The target is a hemerythrin domain-containing protein from Nonomuraea.

Target sequence: MEKPTPDERLIAPHERRAVPRERLIAPHERLTGADGRLTAPDERLKAFGNQLISVHAWLREELARLRGDVDAHLAGRSVPPRGLPAHCLAFCSALERHHTGEDAVAFPALAEQFPQLLPVLHELTRDHEIISDILRRLQNLLDDLGDNDTAQPREVQAELDGLAALMESHFTYEERKIAAALSTLDIPGWNDAPPAFLRTASEDQGNVNDNASHH

Starting binder sequence: MRLSPEQLRQVLRLLKKRASAAEYASLERNAERYTVDQFRIIMRRYADDDERLLRRFERIASQ

Every structure and binding outcome here is computed, and none has been measured.

The first step is Asp48Gln, in a binder loop where the aspartate forms a salt bridge with the target's Arg176. With Asp48Gln in place, the binder is predicted to roughly match the running best, still the starting design. Glutamine only grazes Arg176, and the binder also loses Arg45's contact with target Thr172 and Asp49's salt bridge to target Lys177. These links seem to contribute little.

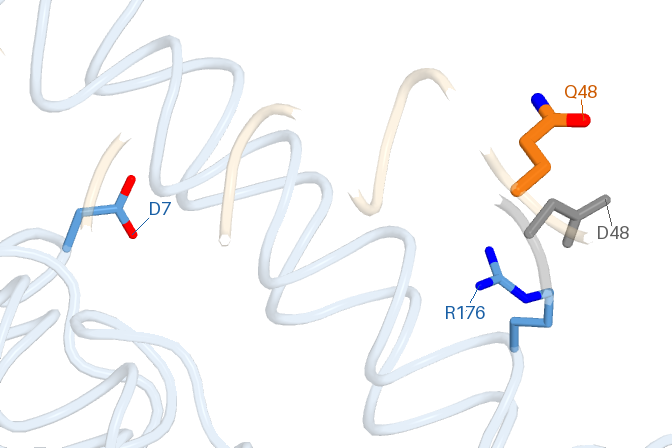
Asp48Gln near target Asp7 and Arg176, with the old side chain gray, the new one orange and target residues blue. Dashes in these pictures mark polar contacts in a single prediction; some don't hold up in repeat predictions, and the text doesn't count them.

Asp37Asn changes a residue in the binder's third helix that rests against target Ile130. It renders the binder neither more nor less potent in the prediction. Asparagine scarcely reaches Ile130, and binder Arg45 lets go of target Thr172. The similar shape probably suffices, since the charge had no salt-bridge partner on the target.

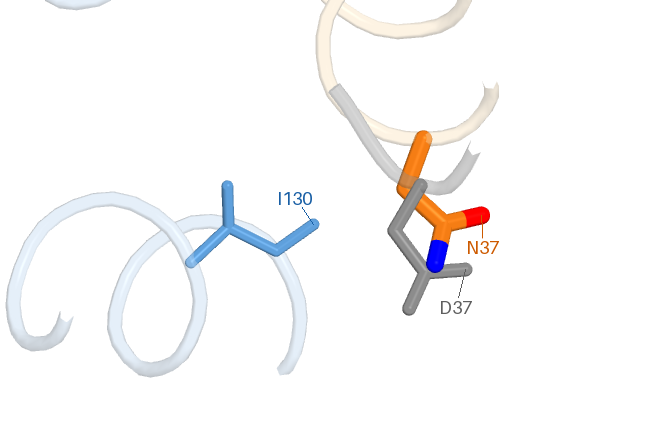
Asp37Asn beside target Ile130.

Asp48Gly removes the loop side chain that pairs with target Arg176. The way I see it, this is a non-event for predicted binding. Glycine keeps only a faint contact with Arg176, again suggesting that the salt bridge is dispensable.

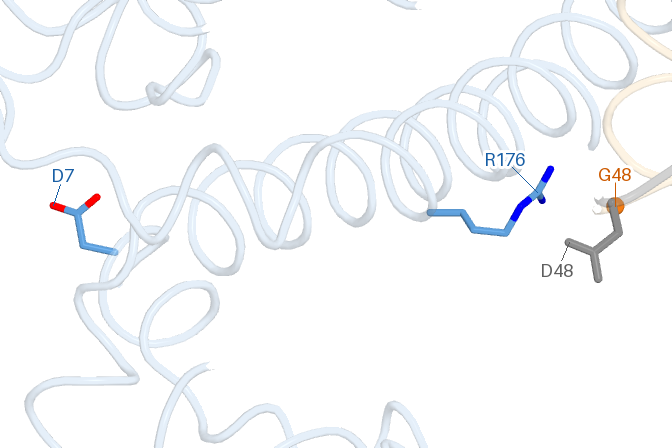
Asp48Gly near target Asp7 and Arg176.

Arg33His alters the binder's second helix, where the arginine bridges to target Glu155 and Glu159 and leans on Ala158. Per the model, binding moves neither up nor down. Histidine loses the salt bridges and just brushes Ala158. Charge pairs exposed to water often gain little over hydration, which may apply here.

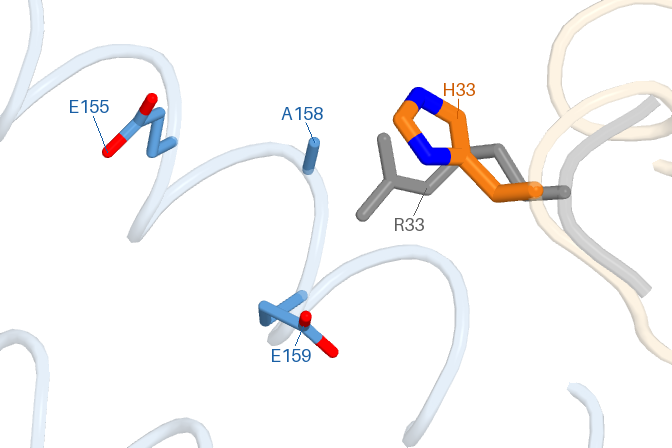
Arg33His with target Glu155, Ala158 and Glu159.

Arg44Ser edits the third helix, where the arginine lies against target Glu123 and Tyr173 and forms salt bridges with Glu123 and Asp127. The computed call is strongly unfavorable. The binder no longer has a reliably predicted placement. Serine likely lacks both the reach and the positive charge that this acidic patch calls for.

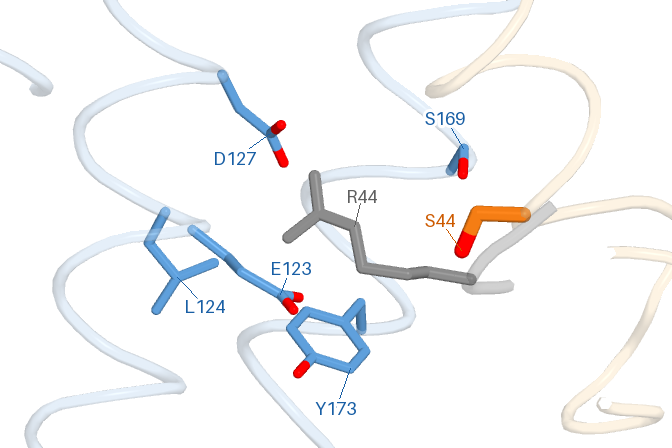
Arg44Ser with target Glu123, Leu124, Asp127, Ser169 and Tyr173.

Ile41Ala shortens a third-helix side chain nestled among target Asp127, Ile130, Leu166, Ser169 and His170. If I had to sum up the predicted result, it would be much worse. How the variant docks becomes uncertain. A methyl group probably leaves this space underfilled, giving up the benefit of burying nonpolar surface.

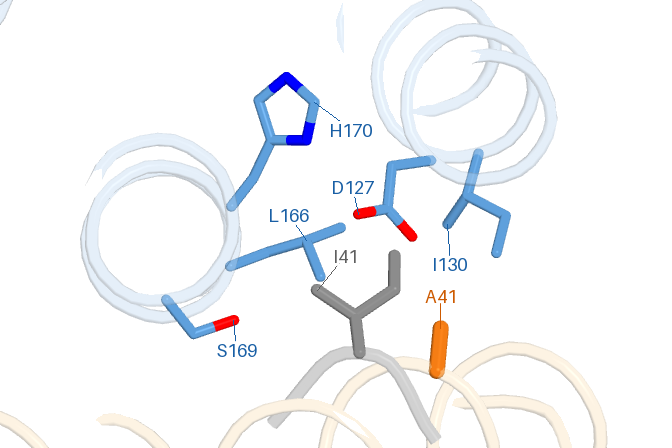
Ile41Ala with target Asp127, Ile130, Leu166, Ser169 and His170.

Ile41Glu puts an acid in the same spot, between target Ile130 and Leu166 and next to Asp127. With it in place, the binder is predicted to fall far short of the running best. Again no dependable binding arrangement emerges. Burying a carboxylate means stripping away its water, and Asp127 would likely repel it too.

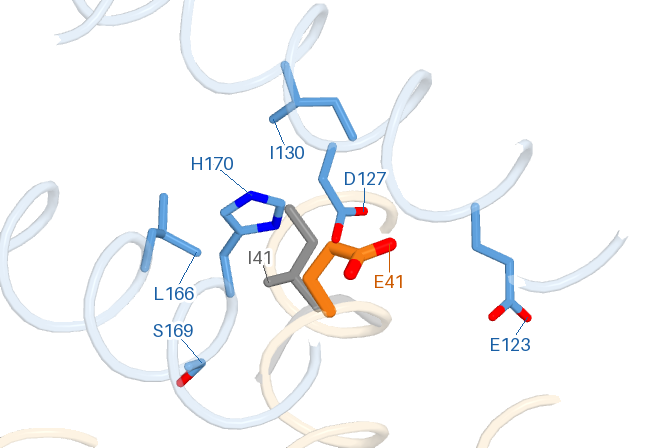
Ile41Glu, laid onto the earlier design's pose, with target Glu123, Asp127, Ile130, Leu166, Ser169 and His170.

Arg44Asp reverses the charge that pairs with target Glu123 and Asp127. It renders the binder far less potent in the prediction. The model cannot settle on a position for the binder, plausibly because a short acid now faces the acids that arginine attracted.

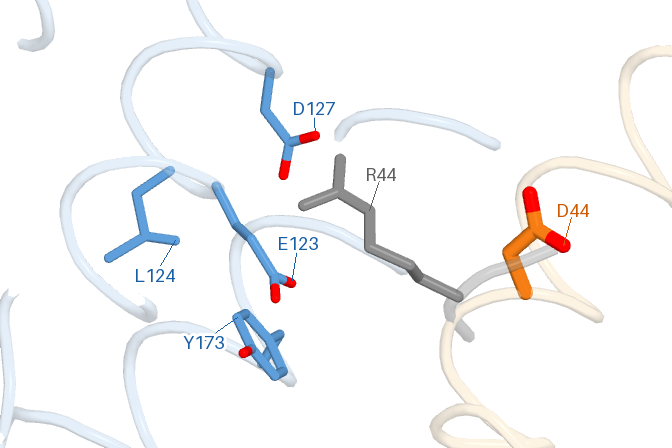
Arg44Asp with target Glu123, Leu124, Asp127 and Tyr173.

Ile42Lys replaces a third-helix residue that sits against target Leu166. I read the prediction as a large loss for binding. Lysine only skims target Ala165, Leu166 and Ser169. This largely nonpolar surface probably suits a branched hydrocarbon better than a flexible chain whose charged tip favors water.

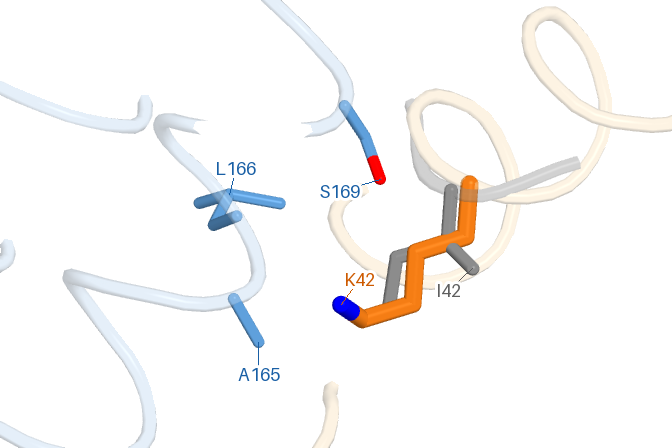
Ile42Lys with target Ala165, Leu166 and Ser169.

Asp48Tyr puts an aromatic ring in place of the loop's acidic partner for target Arg176. Per the model, binding stays about level. Tyrosine lies against Arg176, and binder Arg29 gains a salt bridge to target Asp161. With glutamine, glycine and tyrosine all tolerated, position 48 appears to ask little of its side chain.

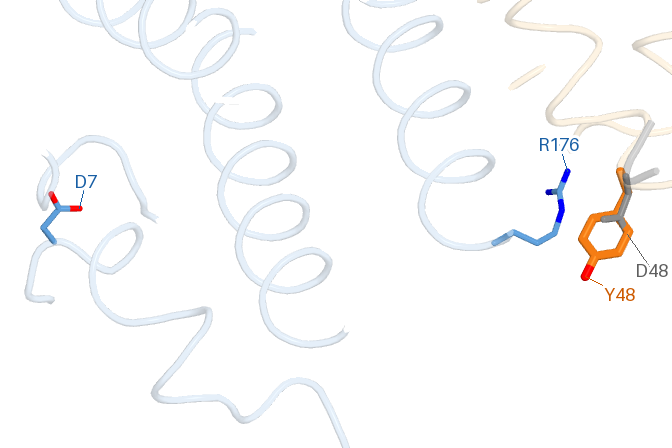
Asp48Tyr near target Asp7 and Arg176.

Arg44Phe offers a ring where arginine meets target Glu123, Asp127 and Tyr173. The computed verdict is strongly unfavorable. Phenylalanine makes only glancing contact with target Ser169 and Tyr173. Binder Ile41 and Arg45 gain backbone hydrogen bonds with Ser169, while Arg45 leaves target Thr172. Bulk apparently cannot stand in for the lost salt bridges.

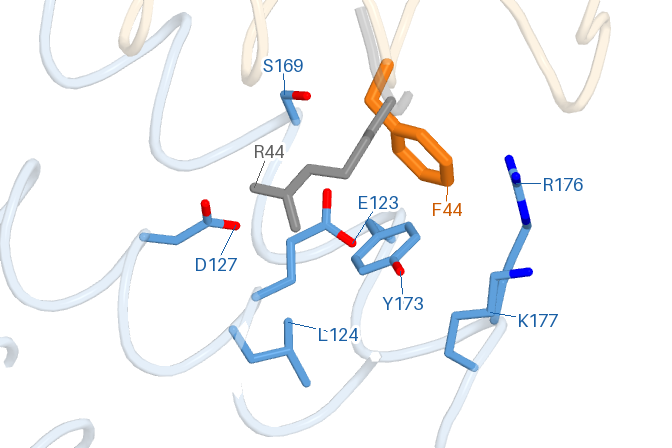
Arg44Phe with target Glu123, Leu124, Asp127, Ser169, Tyr173, Arg176 and Lys177.

Arg44Pro places proline within the third helix, at the residue that bridges to target Glu123 and Asp127. In short, predicted binding is much worse. The binder docks differently, and proline makes no lasting contact with the target. It may distort the helix, but the simplest explanation covering every replacement here is the loss of arginine's long, positive side chain.

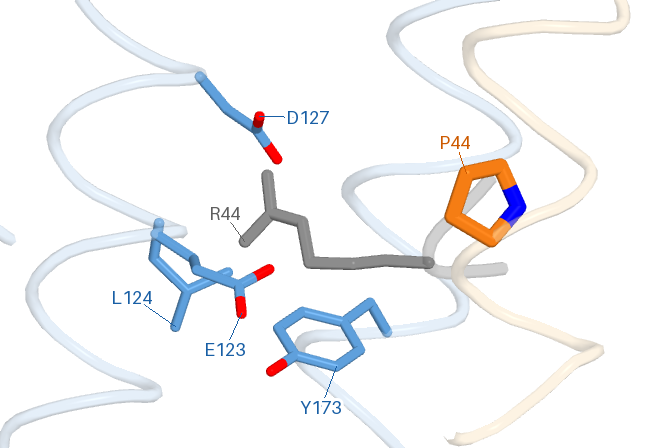
Arg44Pro with target Glu123, Leu124, Asp127 and Tyr173.

Arg33Leu makes nonpolar the second-helix residue that pairs with target Glu155 and Glu159 and touches Ala158. With Arg33Leu in place, the binder is expected to perform about as well as the running best. Leucine keeps the Ala158 contact without the salt bridges. As with histidine, those charge pairs look optional.

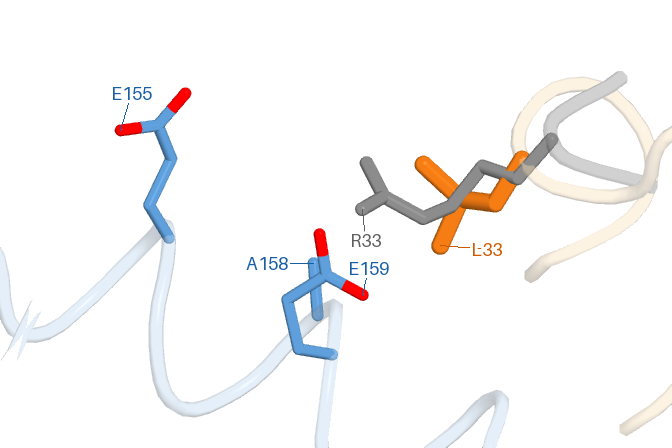
Arg33Leu with target Glu155, Ala158 and Glu159.

Tyr34Trp enlarges a ring in the loop between the binder's second and third helices, where tyrosine only brushes target Gly162 and Ala165. It renders the binder more potent in the prediction, and the variant becomes the running best. Tryptophan settles against target Gly162, Ala165 and Leu166. Binder Asn30 gains a hydrogen bond to the backbone of Gly162, and binder Ile42 now reaches Ala165. Glycine and alanine leave a shallow spot on the target helix, which the broader ring probably covers more fully.

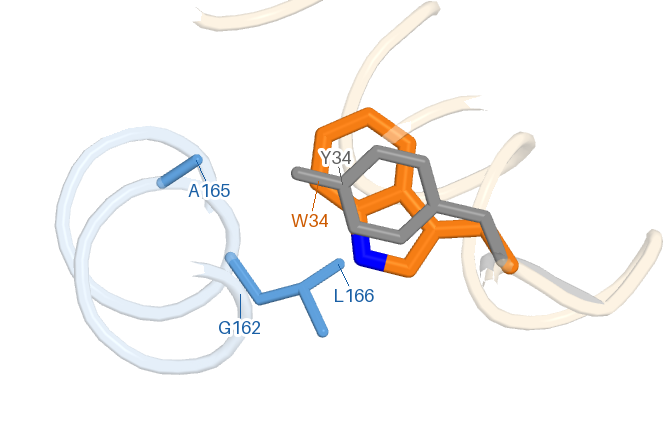
Tyr34Trp with target Gly162, Ala165 and Leu166.

Ile41Met, made with Trp34 retained, changes the side chain held among target Asp127, Ile130, Leu166, Ser169 and His170. The way I see it, predicted binding is essentially unchanged, so isoleucine stays. Methionine keeps Asp127, Ile130 and Leu166, trading Ser169 and His170 for target Ile131. Binder Arg29 and Asn30 gain a salt bridge and a hydrogen bond, respectively, to target Asp161, though Arg29 also nears the like-charged target Arg67. Set beside alanine and glutamate, this suggests that the site needs nonpolar bulk but is flexible about shape.

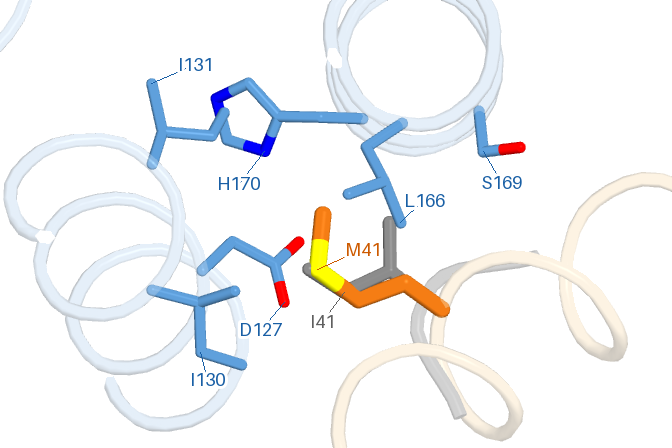
Ile41Met with target Asp127, Ile130, Ile131, Leu166, Ser169 and His170.

Leu8Ile, also made on the Trp34 design, changes a residue in the binder's first helix that has no consistent contact with the target. Per the model, binding moves upward, and the edit is kept. Isoleucine stays clear of the target too. Binder Arg29 and Asn30 engage target Asp161, Arg29 approaches target Arg67, and binder Asp49 loses its salt bridge to target Arg176. The same Asp161 links appeared with Ile41Met without benefit, so the contacts do not explain the gain. A subtle shift in the binder's own packing is one possibility.

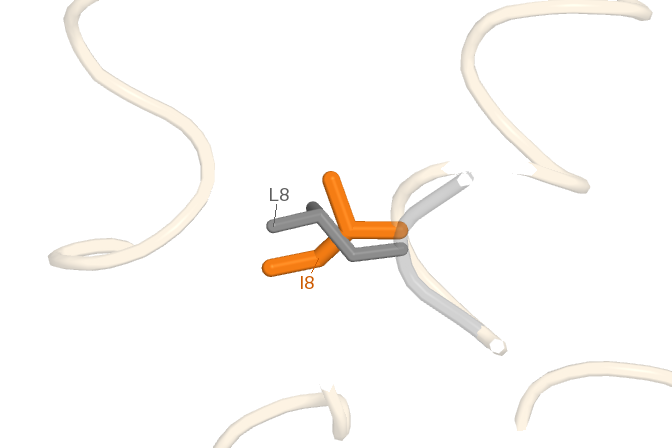
Leu8Ile, with the old binder laid onto the new pose and no target residue close enough to draw.

The best design overall carries Leu8Ile+Tyr34Trp. It is predicted to bind far better than the starting design, with a confidently modelled interface.

Final binder sequence: MRLSPEQIRQVLRLLKKRASAAEYASLERNAERWTVDQFRIIMRRYADDDERLLRRFERIASQ

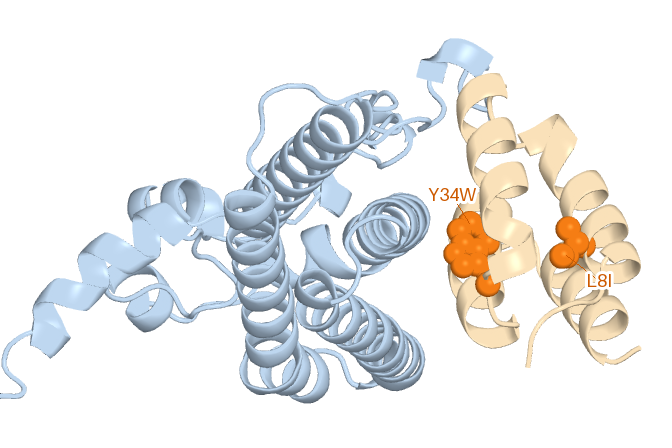
The final complex, with the target pale blue, the binder pale orange and the side chains changed by Leu8Ile+Tyr34Trp as orange spheres.

For this target, the predictions favor an interface built on the binder's third helix. Position 41 needs a sizable nonpolar side chain, isoleucine or methionine, against target Ile130 and Leu166. Position 42 favors isoleucine over lysine beside target Ala165 and Leu166. Position 44 needs arginine, among the residues tried, to reach target Glu123 and Asp127. In the preceding loop, tryptophan at 34 extends the nonpolar contact over target Gly162 and Ala165, while away from the interface, isoleucine at 8 is favored for unclear reasons.

Binder positions 33, 37 and 48 tolerate losing their charges, so a salt bridge in a model does not by itself mark an essential residue. The predictions argue against shrinking position 41, putting an acid at 41 or a lysine at 42, and replacing Arg44 with a small, acidic, aromatic or helix-breaking residue.